Editing an antibody against a Bacteroidota acyl carrier protein

The target is acyl carrier protein from Bacteroidota: MERDELLEMAREEIFDKMHEFNYINNIEVIDDVREDSNLSSDLAMDIFDLLEVLMGIEEKMDIRIPDDVFGDKSVDELTVGIFVDMLYDWFKSK

The starting antibody Fv, numbered sequentially along each chain: VH: EVQLVQSGAEVKKPGESLRISCKGSGYSLLDYFRTWVRQMPGKGLEWMGRIVRYFSDLNYSPSFQGHVTISADKSISTAYLQWSSLKASDTAMYYCARPGKGSYRHFAYWGQGTLVTVSS VL: DIQMTQSPSSLSASVGDRVTITCRASQSIYRVLNWYQQKPGKAPKLLIYAANRLQSGVPSRFSGSGSGTDFTLTISSLQPEDFATYYCQQSYDSRVLTFGQGTKVEIK

The two are predicted to dock like this:
């Protein structure tokens, strides 16, 4: 899988998860999931949202992402791009 | 069948250390999301904190920050709740819990509880 | 922190009665609210999640409603096995999860 393919999958999963959550809860829906979007400050994602996105990616790709893939980073340090880069770096190393 | 099995009841004195455990078994052994809940005698449920996959950050309720340590041994599907110095006010039932499939926002599975008694 | 306030603290009702328990959040939690049942000496049991979704294996006489700050758990026809304490719990603020103080339901 190429980085661009992983990026588009991640953007779709984040958009679908956050759009559904916001719609169900009558929150204004997000317009755009950009590569430079910060998961926390721009997309209002928390740890639960991120775990659910990761679970969705694992299911779609039929893989198990290692527990240490994000090292010492916290959720608020992740942009979509950084999130994808760290997953892609692991994916290429296998 | 998913099960959470907690370590047995403990009787301790103030100032002693203690670690209690919550071992997962069944189909979802590799998911280490564990939350800890305290119930003081005759009182309601209190969220203490959790440990999750991917992010080793431990999130603690402010009421428990610095008083307890939550950790895990992923190789044996076990979470721990630990005190370095127990107080009499730590006397309570302690539950561990985890989510079901599909969402981390509710706790579908609960351990049987560990009664901790701290008295002189 | 988001405070969760349940009402009433306790109630008594007869078998077959419709029982309503309310839960109020100190700020909007949208629909990110769970209900648990706890019988004496037992671990809590999940009944309702996401305000109105019934957990698998829970009898259909249990239902939940509400959004924002005001939520309701309803037992449409109270049964003897429903004697328990009920807790609401919010998971909207992932930093600090909070429970209501509990509502004890006693069967007359």
């Amino acid at each position: 899988m190429e980085r661009d393919e992983l990026l588009e999958m991640a953007r779709e999963e984040i958009f679908d998860k956050m759009h559904e959550f916001n719609y169900i809860n009558n929150i204004e829906v997000i317009d755009d999931v950009r590569e430079d979007s910060n998961l926390s400050s721009d997309l209002a994602m928390d740890i639960f949202d991120l775990l659910e996105v990761l679970m969705g990616i694992e299911e779609k790709m039929d893989i198990r992402i290692p527990d240490d893939v994000f090292g010492d980073k916290s959720v608020d340090e992740l942009t979509v791009g950084i999130f994808v880069d760290m997953l892609y770096d692991w994916f290429k190393s296998k | 069948e998913v099960q959470l099995v907690q370590s047995g009841a403990e009787v301790k004195k103030p100032g002693e250390s203690l670690r209690i455990s919550c071992k997962g078994s069944g189909y979802s052994l590799l998911d280490y999301f564990r939350t800890w809940v305290r119930q003081m005698p005759g009182k309601g449920l209190e969220w203490m904190g959790r440990i999750v996959r991917y992010f080793s950050d431990l999130n603690y309720s402010p009421s428990f920050q610095g008083h307890v340590t939550i950790s895990a041994d992923k190789s044996i599907s076990t979470a721990y709740l630990q005190w370095s110095s127990l107080k009499a006010s730590d006397t309570a039932m302690y539950y561990c819990a985890r989510p079901g499939k599909g969402s981390y926002r509710h706790f579908a599975y609960w351990g049987q509880g560990t009664l901790v008694t701290v008295s002189s | 922190d988001i405070q969760m306030t349940q009402s009433p603290s306790s109630l008594s009702a007869s078998v077959g009665d419709r029982v309503t328990i309310t839960c109020r959040a100190s700020q909007s939690i949208y629909r990110v609210l769970n209900w648990y049942q706890q019988k004496p000496g037992k671990a809590p049991k999940l009944l309702i999640y996401a305000a109105n979704r019934l957990q698998s294996g829970v009898p259909s006489r249990f239902s939940g409603s509400g959004s924002g700050t005001d939520f309701t758990l309803t037992i449409s026809s109270l049964q003897p096995e429903d004697f328990a304490t009920y807790y609401c719990q919010q998971s909207y603020d992932s930093r600090v999860l909070t429970f209501g103080q509990g509502t004890k339901v006693e069967i007359k």

All structures and binding effects here are computed, not measured.

Q: What do heavy-chain S103N and R105D do alongside light-chain R31P? Heavy-chain S103 hydrogen-bonds to target E52, and R105 forms salt bridges with target D46 and D49 while touching F48. Light-chain R31 hydrogen-bonds to target I24 and N25.

A: The calculation strongly disfavors this variant and finds no reliable pose. An aspartate facing two target aspartates probably causes repulsion, though the edits cannot be separated.

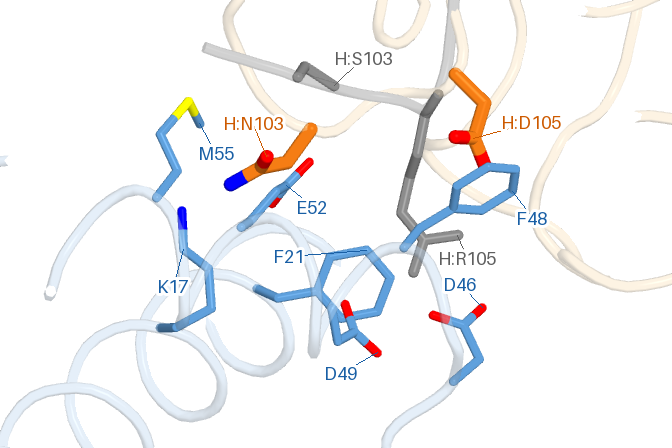
Heavy-chain S103N and R105D laid onto the starting pose near target D46, D49 and E52, with old side chains gray, new ones orange and the target blue. Throughout, dashed lines are the polar contacts of just the one model drawn; a bond that most other predictions lack is treated as absent in the text.

Q: What about heavy-chain S28T, Y32K and Y104F? S28 has no steady contact, Y32 grazes target D67, and Y104 lies against target F48, L51, E52 and M55.

A: This variant is favored and becomes the working design. Heavy-chain F104 keeps those neighbors, while T28 and K32 only brush the target. Heavy-chain L29 and L30 gain hydrophobic contacts along the target helix spanning L51 to M55. Better nonpolar packing may explain the gain, but no single edit can claim it.

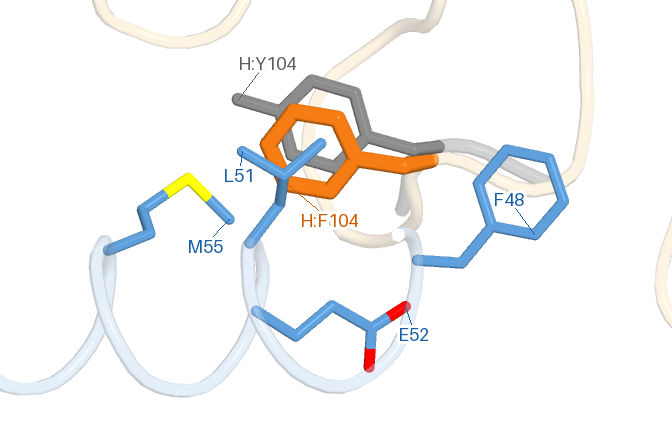
Heavy-chain Y104F beside target F48, L51, E52 and M55.

Q: Heavy-chain G102 just reaches target E52. What does G102L do?

A: The calculation is essentially indifferent, and glycine stays. The leucine finds no steady partner, so its bulk seems to add nothing.

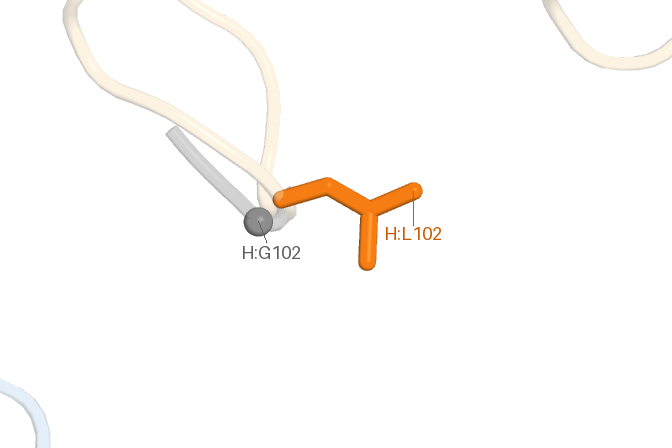
Heavy-chain G102L, with no target residue close enough to draw.

Q: How do heavy-chain Y54K, F55Y and R105K fare? Y54 and F55 cover a largely hydrophobic target patch including I47, L50, L51, L54 and F70, while R105 pairs with target D46 and D49.

A: They are heavily disfavored. Heavy-chain K54 contacts only target D67, Y55 loses target L54 and L78, and K105 loses the bridge to target D49. Any of these losses could contribute.

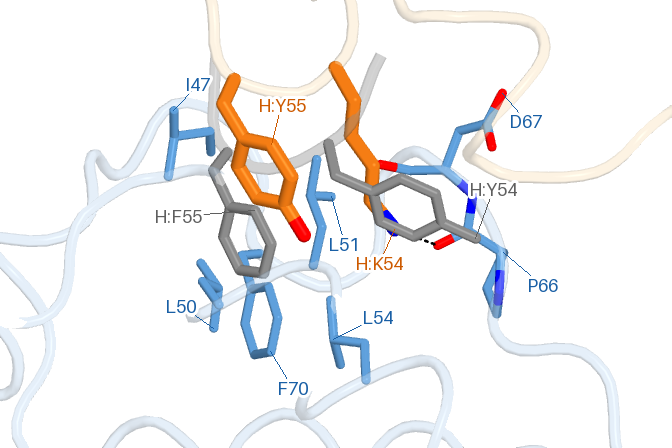
Heavy-chain Y54K and F55Y near target I47, L50, L51, L54, D67 and F70.

Q: Light-chain S94 rests against target D46 and F48. What happens with S94T?

A: The calculation disfavors it by a wide margin. Threonine touches the same residues, so the contacts do not explain the drop. Its extra methyl group may be hard to accommodate.

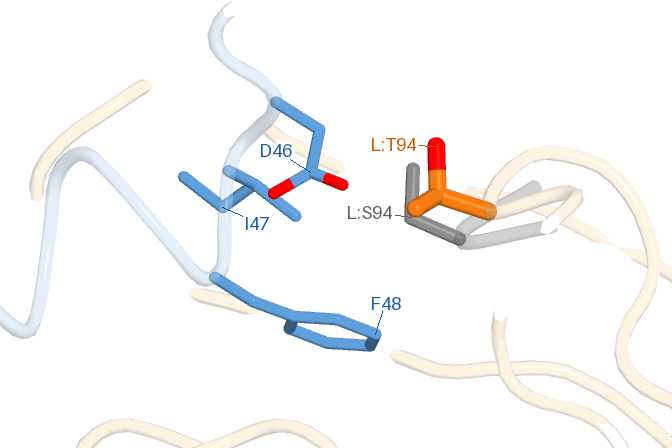
Light-chain S94T beside target D46, I47 and F48.

Q: And light-chain Y92F, where the tyrosine grazes target D46?

A: It is disfavored. Phenylalanine grazes the same residue, but light-chain Y30 loses target N25 and light-chain R31 loses its hydrogen bond to target I24. The hydroxyl may help position the neighboring loop.

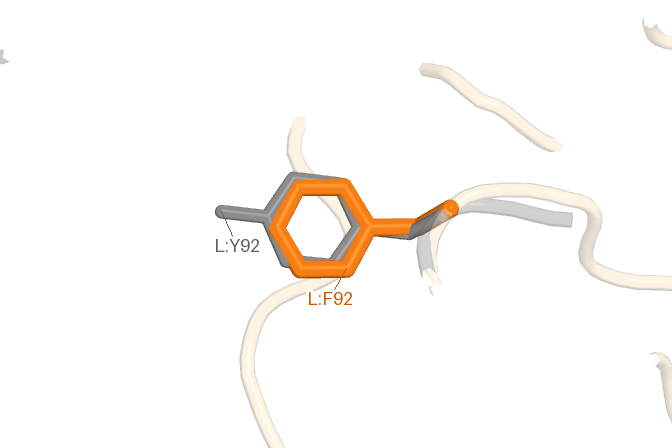
Light-chain Y92F, with no target residue within drawing range.

Q: Heavy-chain V52 sits against target L51. What does V52I change?

A: The calculation favors it, and I52 joins the working design. It still meets target L51, and heavy-chain R50 now reaches target F48, although heavy-chain L29 and F33 leave target L51. The slightly larger side chain plausibly fills this hydrophobic spot better.

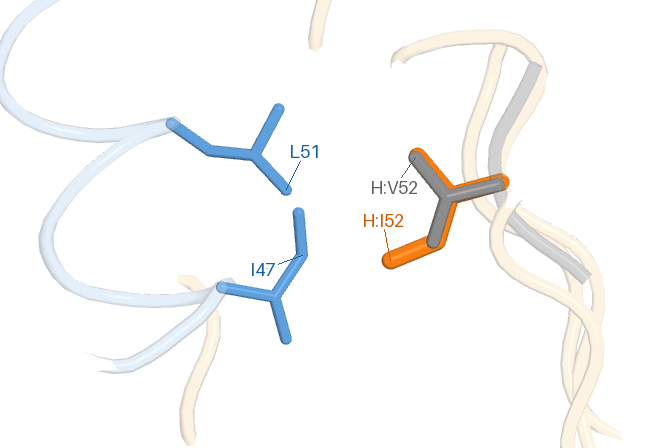
Heavy-chain V52I next to target I47 and L51.

Q: What about heavy-chain R53K with light-chain Y30W and R53H? Heavy-chain R53 forms a salt bridge with target D67. Light-chain Y30 contacts target N25 and I27, and light-chain R53 brushes target I24.

A: The combination is disfavored. Heavy-chain K53 loses the bridge despite keeping its charge. Light-chain W30 shifts to target F21, Y23 and I24, and light-chain H53 makes no steady contact. The missing bridge is one possible cause.

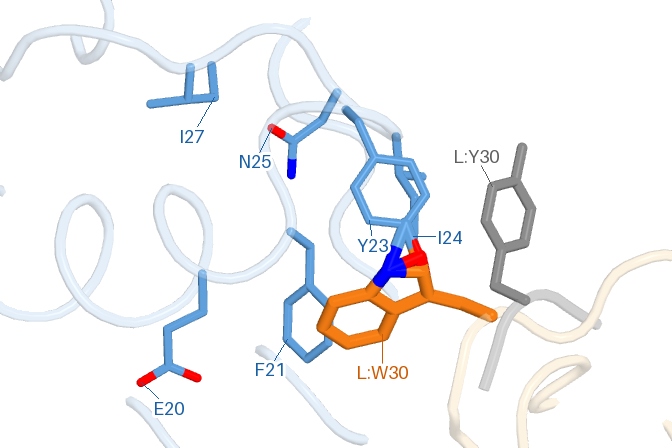
Light-chain Y30W near target F21, Y23, I24, N25 and I27.

Q: How do heavy-chain F33V, R53Q and S103P compare? F33 leans on target F48, R53 pairs with target D67, and S103 now only skims target E52.

A: The calculation disfavors them. Heavy-chain V33 gives up target F48, neutral Q53 cannot form a salt bridge, and P103 stays marginal. Lost packing and lost charge pairing may both matter.

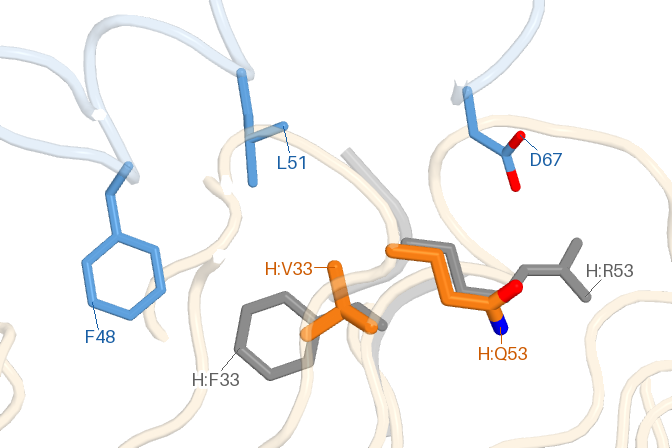
Heavy-chain F33V and R53Q with target F48, L51 and D67.

Q: What follows from heavy-chain Y27L, R50K and D57Y? The original residues graze target R64, contact target F48 and contact target I47, respectively.

A: This variant is disfavored. Each replacement keeps its partner, leaving no clear local explanation. Nearby, heavy-chain F55 loses target L78 and heavy-chain S56 loses a hydrogen bond to target G71, suggesting that their loop shifts.

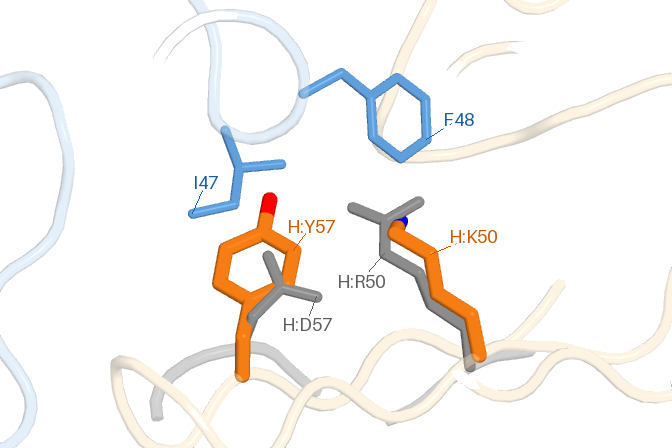
Heavy-chain R50K and D57Y beside target I47 and F48.

Q: And heavy-chain L29V, L30P and D57W? L29 lies along target L54, M55 and E58, L30 now has no steady contact, and D57 touches target I47.

A: Here the calculation is strongly unfavorable. Heavy-chain V29 loses its hold on the helix, P30 stays out of contact, and W57 keeps target I47. The shorter valine, a loop distorted by proline or the bulky tryptophan could each be responsible.

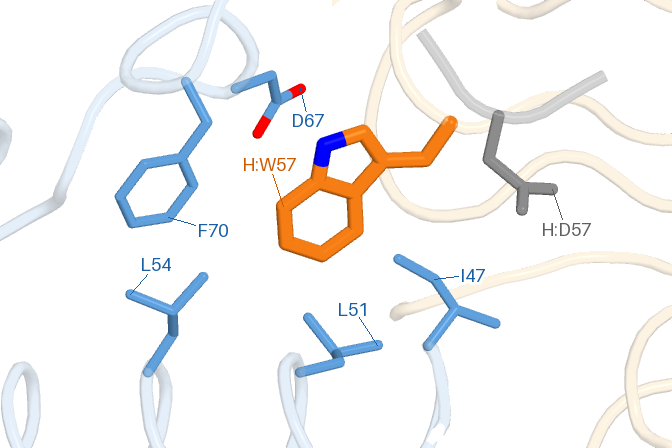
Heavy-chain D57W with target I47, L51, L54, D67 and F70.

Q: What does heavy-chain R53P do alone, replacing the arginine paired with target D67?

A: It is disfavored, and the proline has no steady contact. Lysine, glutamine and proline all lose this salt bridge in disfavored variants, which suggests it matters, though proline may also bend the loop.

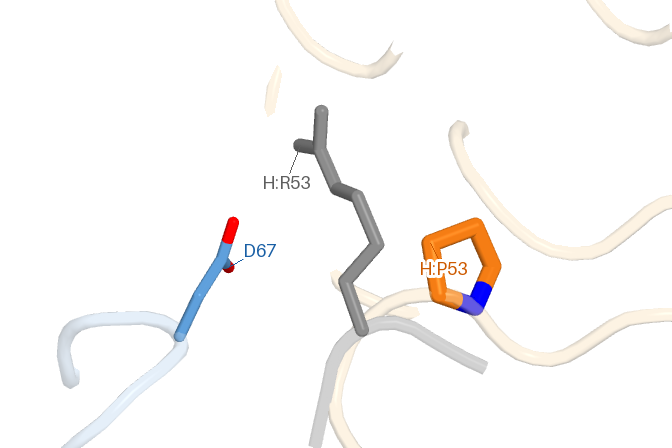
Heavy-chain R53P near target D67.

Q: Heavy-chain R105 contacts target F21 and F48 and bridges to D46 and D49. What about R105Y?

A: The calculation sharply disfavors it. Tyrosine stays on target F48 and hydrogen-bonds to its backbone, but loses F21 and both salt bridges. Together with the aspartate and lysine variants, this suggests the site suits arginine's broad, positively charged tip, which can engage both acids.

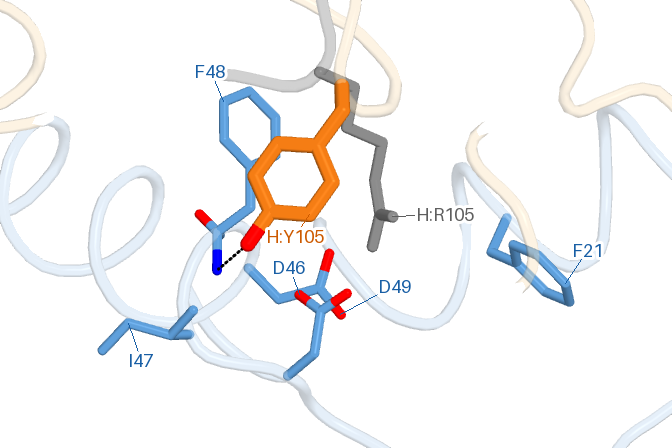
Heavy-chain R105Y among target F21, D46, F48 and D49.

Q: Light-chain R53 makes only glancing contact with target I24. How does R53N fare?

A: This edit is disfavored. Asparagine has no steady contact, and light-chain R31 stops resting on target I24. The long arginine may support this edge of the interface, consistent with the earlier histidine variant.

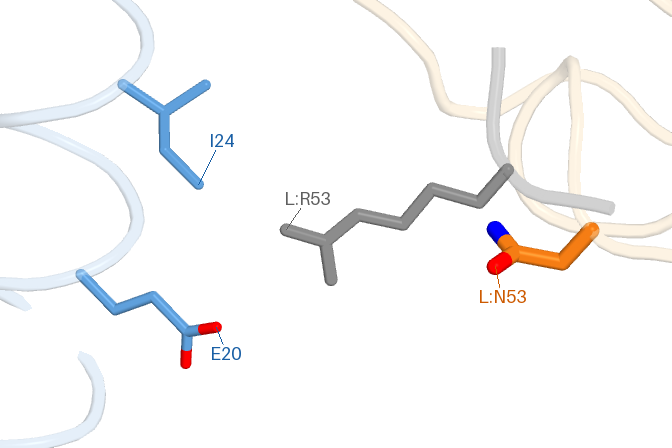
Light-chain R53N near target E20 and I24.

Q: What happens with heavy-chain L29G, where the leucine lies against target L54, M55 and E58?

A: The calculation disfavors it. Glycine only brushes target M55 and R64, and a new salt bridge from heavy-chain D31 to target R64 does not make up the difference. As with valine, the likely problem is too little reach toward the helix.

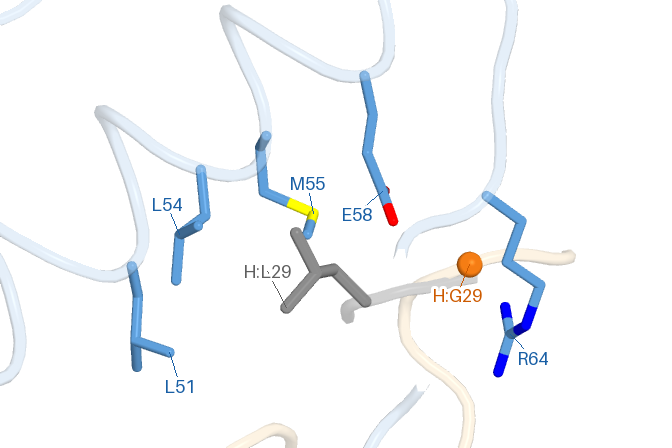
Heavy-chain L29G near target L54, M55, E58 and R64.

The best design overall carries heavy-chain S28T, Y32K, V52I and Y104F. The calculation strongly favors it over the start, with moderate confidence in the interface.

Its sequence is: VH: EVQLVQSGAEVKKPGESLRISCKGSGYTLLDKFRTWVRQMPGKGLEWMGRIIRYFSDLNYSPSFQGHVTISADKSISTAYLQWSSLKASDTAMYYCARPGKGSFRHFAYWGQGTLVTVSS VL: DIQMTQSPSSLSASVGDRVTITCRASQSIYRVLNWYQQKPGKAPKLLIYAANRLQSGVPSRFSGSGSGTDFTLTISSLQPEDFATYYCQQSYDSRVLTFGQGTKVEIK

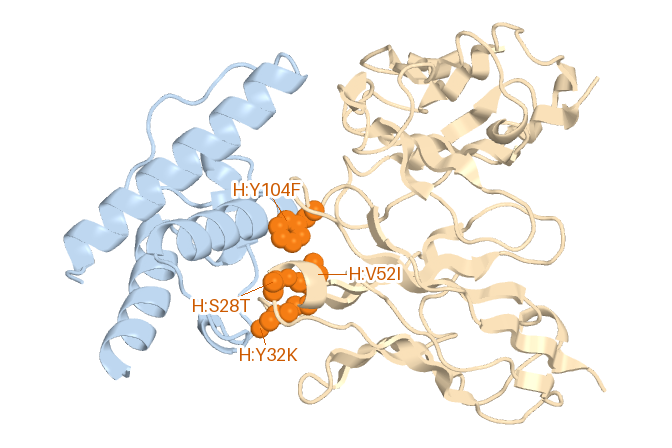
The final complex, with the target pale blue, the binder pale orange and changed side chains as orange spheres.

For this target, the predictions favor hydrophobic cover over the helical surface around F48, L51, L54 and M55, supplied by heavy-chain L29, F33, I52, Y54 and F104, with heavy-chain F55 extending to target F70 and L78. Beside that surface, they favor arginines facing acids: heavy-chain R105 at target D46 and D49, and heavy-chain R53 at target D67. On the light chain, they favor keeping the small S94 against target D46 and F48, along with Y92 and R53 at the margins, while Y30 and R31 meet the target around I24 and N25.

The predictions argue against replacing either heavy-chain arginine, shortening heavy-chain L29 or, less certainly, making heavy-chain 54 and 55 more polar. Even an edit as conservative as light-chain S94T can carry a large predicted cost.